The starting design was an 89-residue helical minibinder, modelled with its first two helices lying against a KfrA N-terminal DNA-binding domain-containing protein from Shewanella. All structures and changes in binding described here were computed, not measured at the bench.

Target sequence: MSQIEQVIAAAKSIAIKGHTPTIALIKSRVGKLPMPAIVQGLQQFKAIPQSEWKNIADVNLDAENADNTPQPTIEELLSNQKTMQQHIQALTDRVTELEKLLTPKAK

Starting binder sequence: SPMLPIMATFVEMVIEEGLPDSYIREFAWEMVGMGEDPRVYSREIYNGITDPVLKRKAARVLRKLEKAYDRALADYRAGRGPAAANNHN

Structure prediction before any mutation:
Amino acid sequence: MSQIEQVIAAAKSIAIKGHTPTIALIKSRVGKLPMPAIVQGLQQFKAIPQSEWKNIADVNLDAENADNTPQPTIEELLSNQKTMQQHIQALTDRVTELEKLLTPKAK
Amino acid sequence: SPMLPIMATFVEMVIEEGLPDSYIREFAWEMVGMGEDPRVYSREIYNGITDPVLKRKAARVLRKLEKAYDRALADYRAGRGPAAANNHN
């Protein structure tokens, strides 16, 4: 189950009990998820009409791997790819700087 | 940009929930990881708020996010990762 789907399910579980789904309440249930994913999932939940909340899958938020249905929007996939490329670039720069400090080796 | 509505919503939620600054710092670290400078979006978010009370509160949150981004970016360039920083804020 995707991060966004986990957030939407948590928001639904809060809302059906009569509470307002907030970042703090959602984070208490899915605290390992990144803050932008929590915000985005709550945005998407708010766009779902209340009449359709029964169609939202209930999930047990036990340590579920997202190995099954990673189908975010194409825009989310492109953003994730860009983020990973930037992280790789930043880590490469750090490794290069560290190698310079230790010794310039031709390996 | 997909970051604009996400950041705008985060700012509103910080105000509405009264979230502590630690949430702003965590969001800033995620923006560093995405390569997204919050200053790119701050003016449009600020200008999009019509209620003057919310507008003043949003300005404060935006300034805090920008400062948190600068600190997170400096830490990132110095080799401190977000996981280590979360425990040592």
């Amino acid at each position: 189950m995707s991060q966004i789907e986990q957030v939407i399910a948590a928001a639904k579980s809060i809302a059906i009990k009569g509470h307002t789904p907030t970042i703090a309440l959602i984070k208490s249930r899915v605290g390992k998820l990144p803050m932008p994913a929590i915000v985005q999932g709550l945005q998407q939940f708010k766009a779902i009409p209340q009449s359709e909340w029964k169609n939202i899958a209930d999930v047990n938020l036990d340590a579920e791997n997202a190995d099954n249905t990673p189908q975010p929007t194409i825009e989310e996939l492109l953003s994730n790819q860009k983020t990973m490329q930037q992280h790789i670039q930043a880590l490469t720069d750090r490794v290069t700087e560290l190698e310079k400090l230790l010794t310039p080796k031709a390996k | 940009s997909p970051m604009l509505p996400i950041m705008a919503t985060f700012v509103e939620m910080v105000i509405e929930e009264g979230l502590p600054d630690s949430y702003i710092r965590e969001f800033a670290w995620e923006m560093v990881g995405m390569g997204e400078d919050p200053r790119v979006y701050s003016r449009e978010i600020y200008n999009g708020i019509t209620d003057p009370v919310l507008k003043r509160k949003a300005a404060r949150v935006l300034r805090k996010l920008e400062k948190a981004y600068d600190r997170a970016l400096a830490d990132y360039r110095a080799g401190r990762g977000p996981a280590a920083a979360n425990n040592h804020n």

The binder's I6, F10, M13, L19, Y23 and F27 covered a largely nonpolar patch formed by target I23, M35, P36, V39 and L42. Around it, binder T9 hydrogen-bonded to target Q43, binder E17 hydrogen-bonded to the target backbone, and binder E26 formed a salt bridge with target K27. Binder G33 and Y76 also reached target H87 and A90, respectively. Each variant was made from the best design so far, the incumbent, and compared with it.

M34I, in the binder's second helix, left the ranking about where it was, and the starting design remained the incumbent. The methionine had rested against target P36, whereas the shorter, branched isoleucine made no consistent contact. That interaction therefore seemed to contribute little.

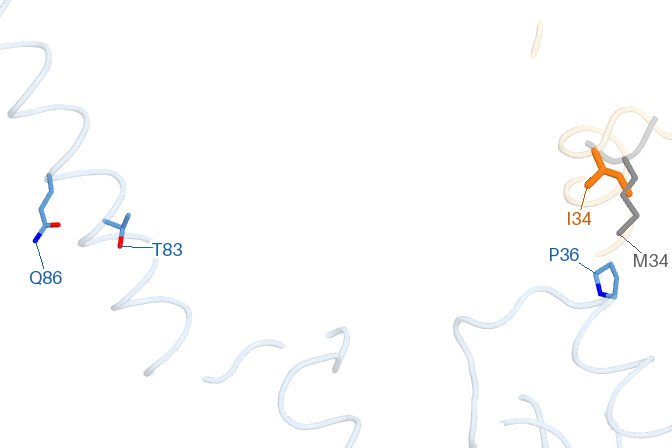
Binder M34I near target P36, T83 and Q86, with the old side chain in gray, the new one in orange and target residues in blue. In every panel, a dashed line is a polar contact in that particular model; the text goes by what most predictions agree on, which may be fewer bonds.

With E26F, also in the second helix, predicted affinity fell sharply. The glutamate had paired with target K27 while lying against target M35, and the variant could not be placed reliably on the target. A phenyl ring might suit methionine but cannot form a salt bridge, so the lost charge, the added bulk or both were probably responsible.

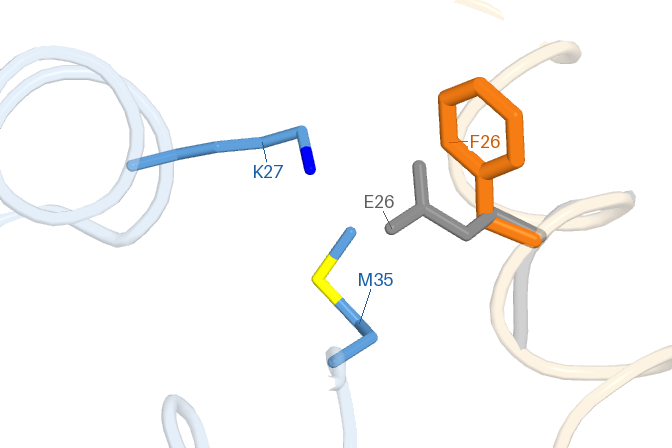
Binder E26F beside target K27 and M35, with the variant laid onto the earlier design's pose.

The replacement F10H, in the first helix, came out far behind in the prediction. Phenylalanine had sat against target M35 and V39, within the nonpolar patch, and with histidine no dependable arrangement emerged. Histidine keeps a ring but is smaller and more polar, which likely made it a poor partner for those hydrophobic side chains.

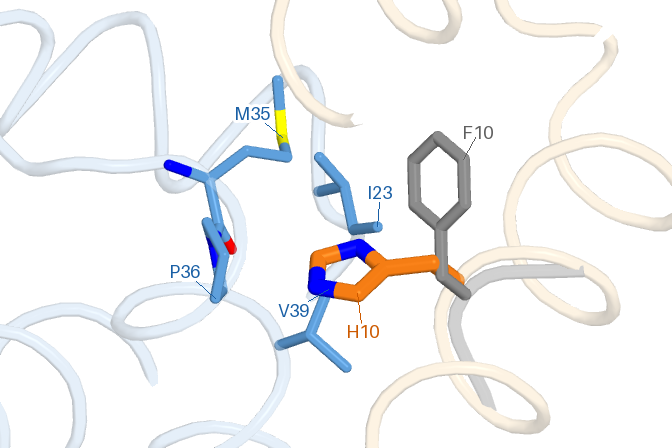
Binder F10H among target I23, M35, P36 and V39, with the variant laid onto the earlier design's pose.

I6V, a turn earlier in the same helix, ranked level with the incumbent and was not kept. Although the binder shifted, valine touched target P36, V39 and Q40 just as isoleucine had. A slightly smaller branched hydrophobic residue appeared sufficient to cover this spot.

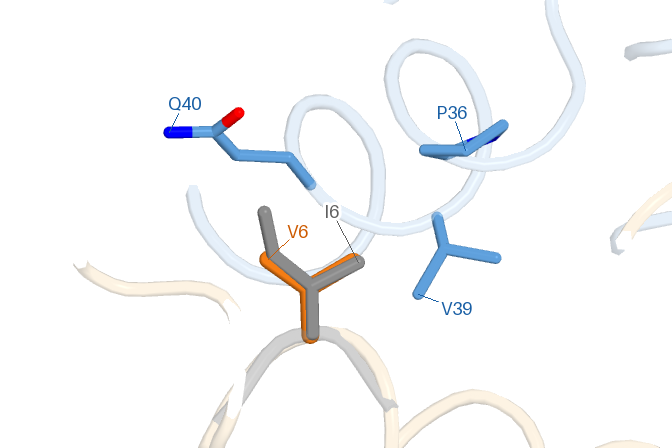
Binder I6V with target P36, V39 and Q40, with the old binder laid onto the new pose.

The calculation was largely indifferent to R77K, in the fourth helix, so the incumbent stayed. The arginine had only grazed target R94, and lysine found no lasting partner. Keeping the positive charge at a position so far from the main patch presumably disturbed little.

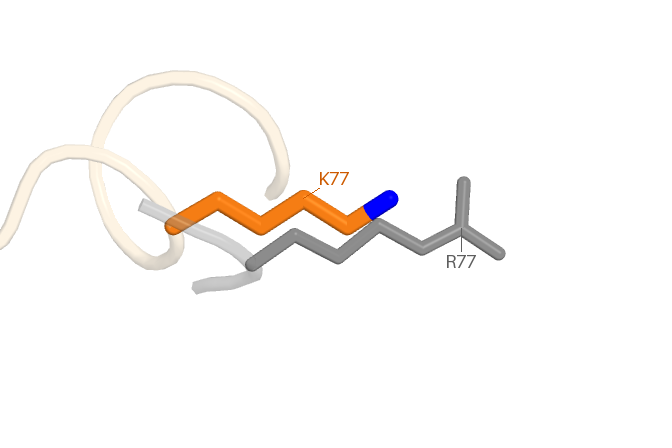
Binder R77K, with no target residue close enough to be drawn.

E17K, in the first helix, was strongly disfavored by the calculation. Glutamate had lain against target T22 and I23 and hydrogen-bonded to the backbone of I23 and A24, while the lysine variant had no well-defined position. Backbone NH groups at the start of a helix, where I23 and A24 sit, generally welcome a hydrogen-bond acceptor. Lysine's side chain offers none, a plausible reason for the drop.

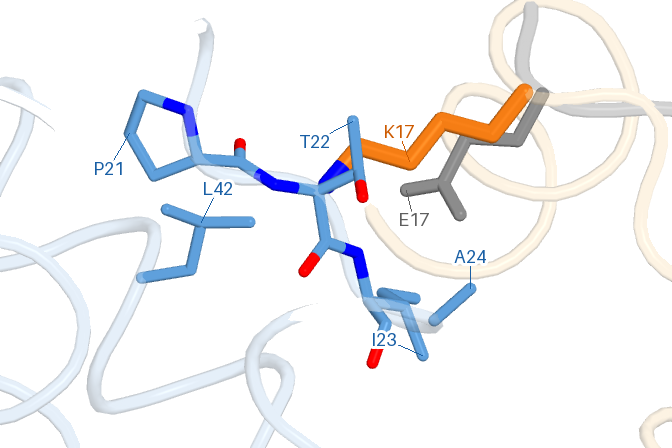
Binder E17K near target P21, T22, I23, A24 and L42, with the variant laid onto the earlier design's pose.

The I6E variant ranked lower than the incumbent. The isoleucine's contacts with target P36, V39 and Q40 gave way to an uncertain placement of the binder. Since valine had been tolerated, the likely difficulty was putting a charged group, costly to strip of water, against proline and valine on the target.

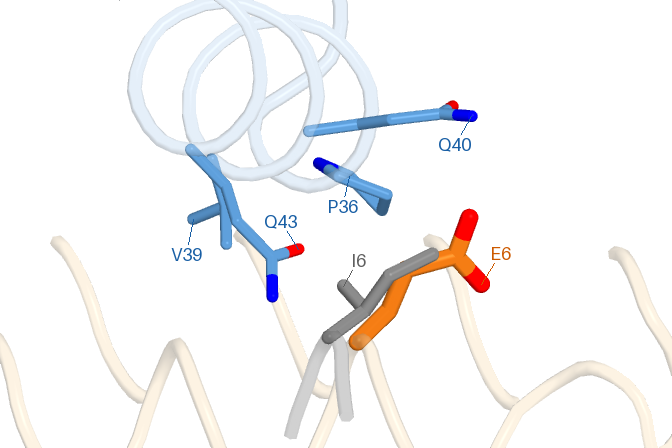
Binder I6E with target P36, V39, Q40 and Q43.

Predicted affinity fell steeply with E17V, and the modelled complex was too uncertain to show new contacts. Valine is short and nonpolar, so it could not reproduce the glutamate's hydrogen bonds to the backbone of target I23 and A24. A large loss at this position evidently did not require a charge reversal.

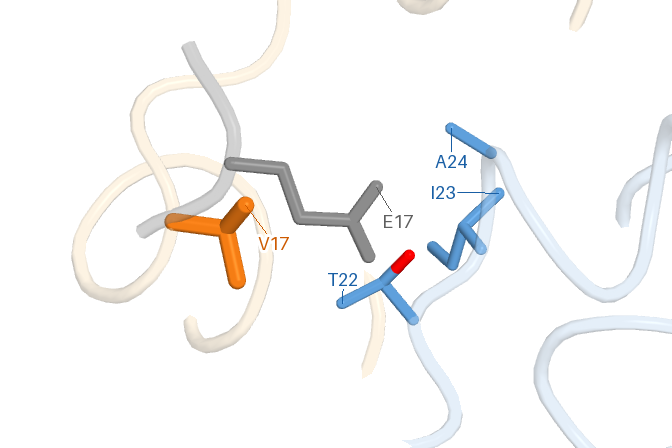
Binder E17V beside target T22, I23 and A24.

I6A came out behind in the prediction, with no settled binding geometry. Alanine suits a helix, but its methyl group probably covered too little of target P36, V39 and Q40. Together with the valine and glutamate variants, this suggested that binder position 6 needed both nonpolar character and some bulk.

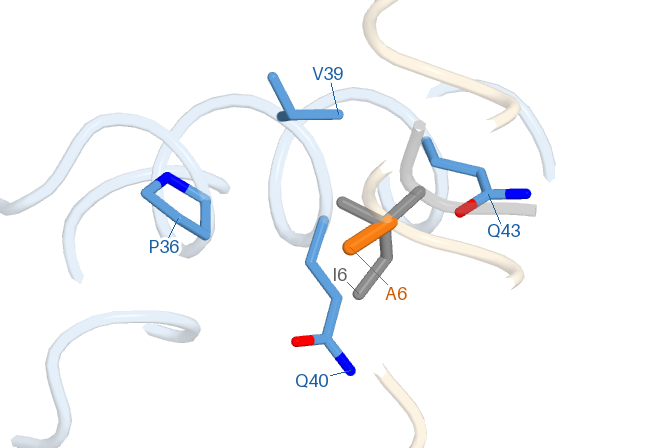
Binder I6A with target P36, V39, Q40 and Q43.

The E17Y variant ranked far lower than the incumbent. Where glutamate had fitted against target T22 and the backbone just beyond it, tyrosine yielded no trustworthy arrangement. Its hydroxyl can form hydrogen bonds, but at the end of a large, rigid ring it was probably unable to occupy the place of the glutamate's oxygens.

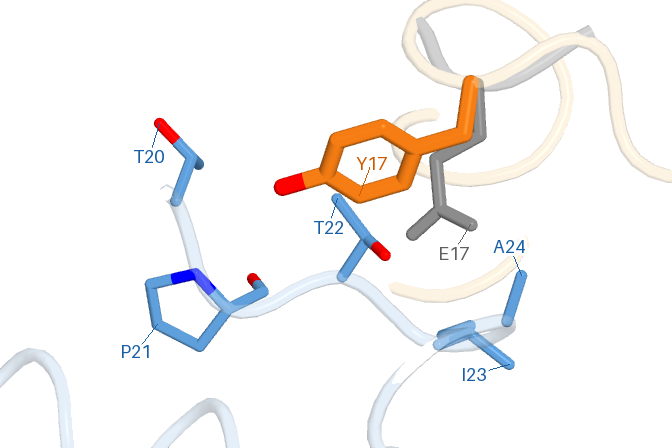
Binder E17Y near target T20, P21, T22, I23 and A24, with the variant laid onto the earlier design's pose.

With E17Q, predicted affinity rose, and the variant became the incumbent. The binder shifted, and glutamine kept the contact with target T22 and the hydrogen bond to the I23 backbone, while giving up the packing against I23 and the bond to A24. Glutamine shares glutamate's length and carries an acceptor oxygen at the same reach, unlike lysine, valine or tyrosine. That geometry therefore seemed to matter more than negative charge, although the contacts alone did not explain why glutamine came out ahead.

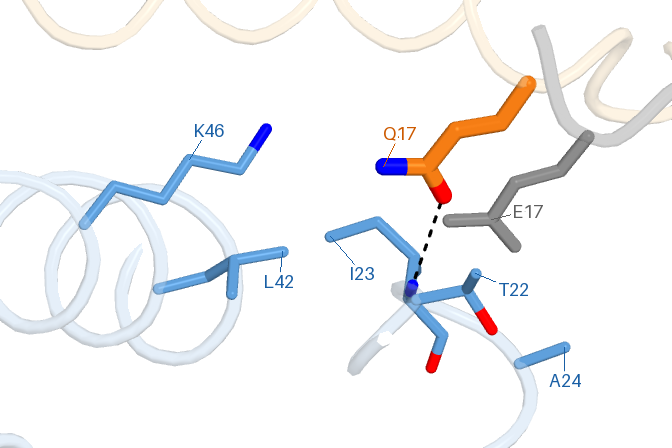
Binder E17Q with target T22, I23, A24, L42 and K46.

E16K, made at the neighboring first-helix position with Q17 in place, was disfavored by the calculation. In the incumbent, binder E16 formed a salt bridge with target K46, whereas the new lysine had no regular contact with the target. The loss of that pairing was the simplest explanation, perhaps compounded by repulsion between like charges.

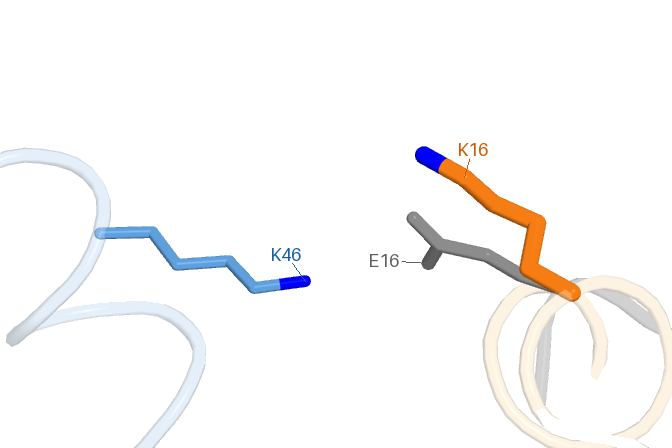
Binder E16K and target K46.

E16M also ranked lower, so the glutamate stayed. The salt bridge to target K46 again disappeared, the binder moved, and methionine gained no stable contact in return. Because a neutral replacement fell behind too, the missing negative charge could account for both results without any need for repulsion.

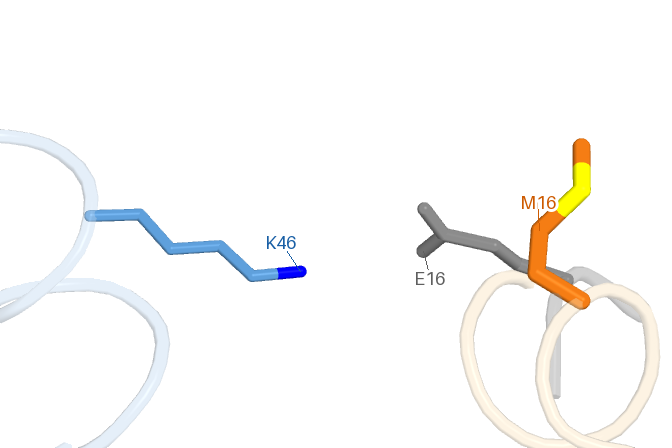
Binder E16M and target K46.

The replacement E30S, in the second helix, came out ahead in the prediction and was carried forward with E17Q. Glutamate had lain against target P34 and P36, while serine touched only P36. Prolines offer a carboxylate neither an opposite charge nor a hydrogen-bond donor, so a small neutral side chain may have been easier to accommodate there despite making less contact.

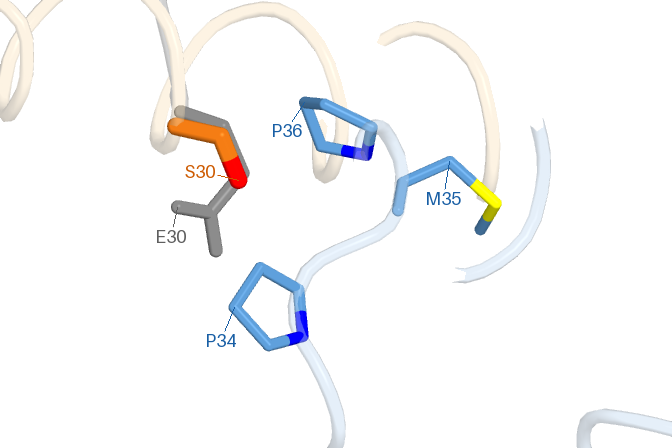
Binder E30S beside target P34, M35 and P36.

M13Y, in the first helix, was favored by the calculation and joined E17Q and E30S in the incumbent. By this stage the methionine touched target I23, V39 and L42, and tyrosine met the same residues. With no new partner to explain the gain, one possibility was that the broad, less flexible ring fitted this hydrophobic surface more closely.

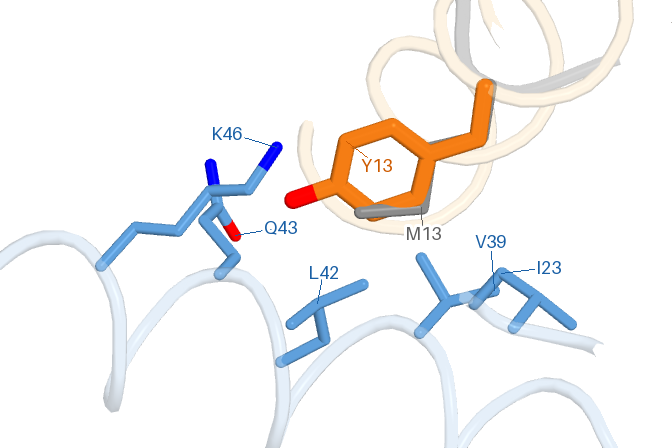
Binder M13Y among target I23, V39, L42, Q43 and K46.

Predicted affinity was essentially unchanged by Y23D, in the second helix, and the incumbent kept its tyrosine. That ring had spread across target I23, A24, K27 and M35. In a shifted complex, aspartate retained the M35 contact and formed a salt bridge with K27, which may have offset the lost packing.

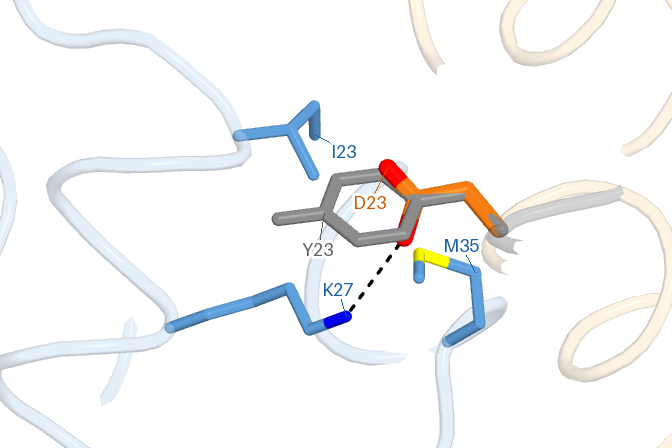
Binder Y23D with target I23, K27 and M35, with the old binder laid onto the new pose.

The best design overall carried M13Y, E17Q and E30S. It ranked far higher than the starting design, and its interface was predicted with confidence.

Final binder sequence: SPMLPIMATFVEYVIEQGLPDSYIREFAWSMVGMGEDPRVYSREIYNGITDPVLKRKAARVLRKLEKAYDRALADYRAGRGPAAANNHN

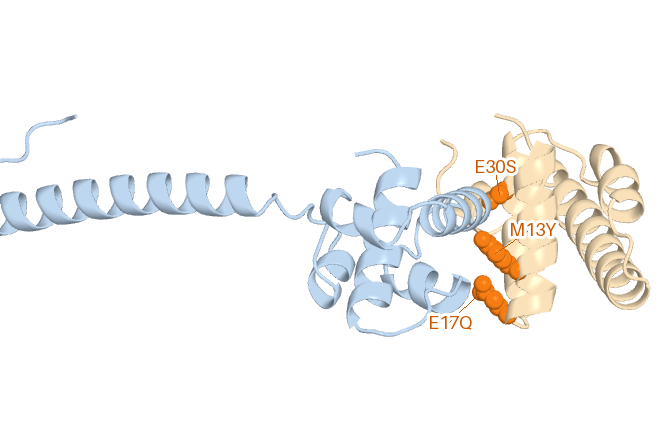
The whole final complex, with the target in pale blue, the binder in pale orange and the side chains changed by M13Y, E17Q and E30S as orange spheres.

Taken together, the predictions favored a binder that covered target I23, M35, P36, V39 and L42 with substantial hydrophobic or aromatic side chains. On the binder, this meant isoleucine or valine at position 6, phenylalanine over histidine at 10, and tyrosine over methionine at 13. Binder T9, L19 and F27 also remained in the interface, but were never varied.

Around that core, the calculation favored a hydrogen-bond acceptor of glutamine's reach at binder position 17 for the backbone of target I23, glutamates at binder positions 16 and 26 for target K46 and K27, and a small neutral serine at binder position 30 beside target P36. Binder position 23 accepted either tyrosine's packing or aspartate's salt bridge, and conservative replacements at 34 and 77 made little difference. The changes to avoid, by these predictions, were polar or undersized side chains at 6 and 10, lysine, valine or tyrosine at 17, and removal of the acidic residues facing the target's lysines.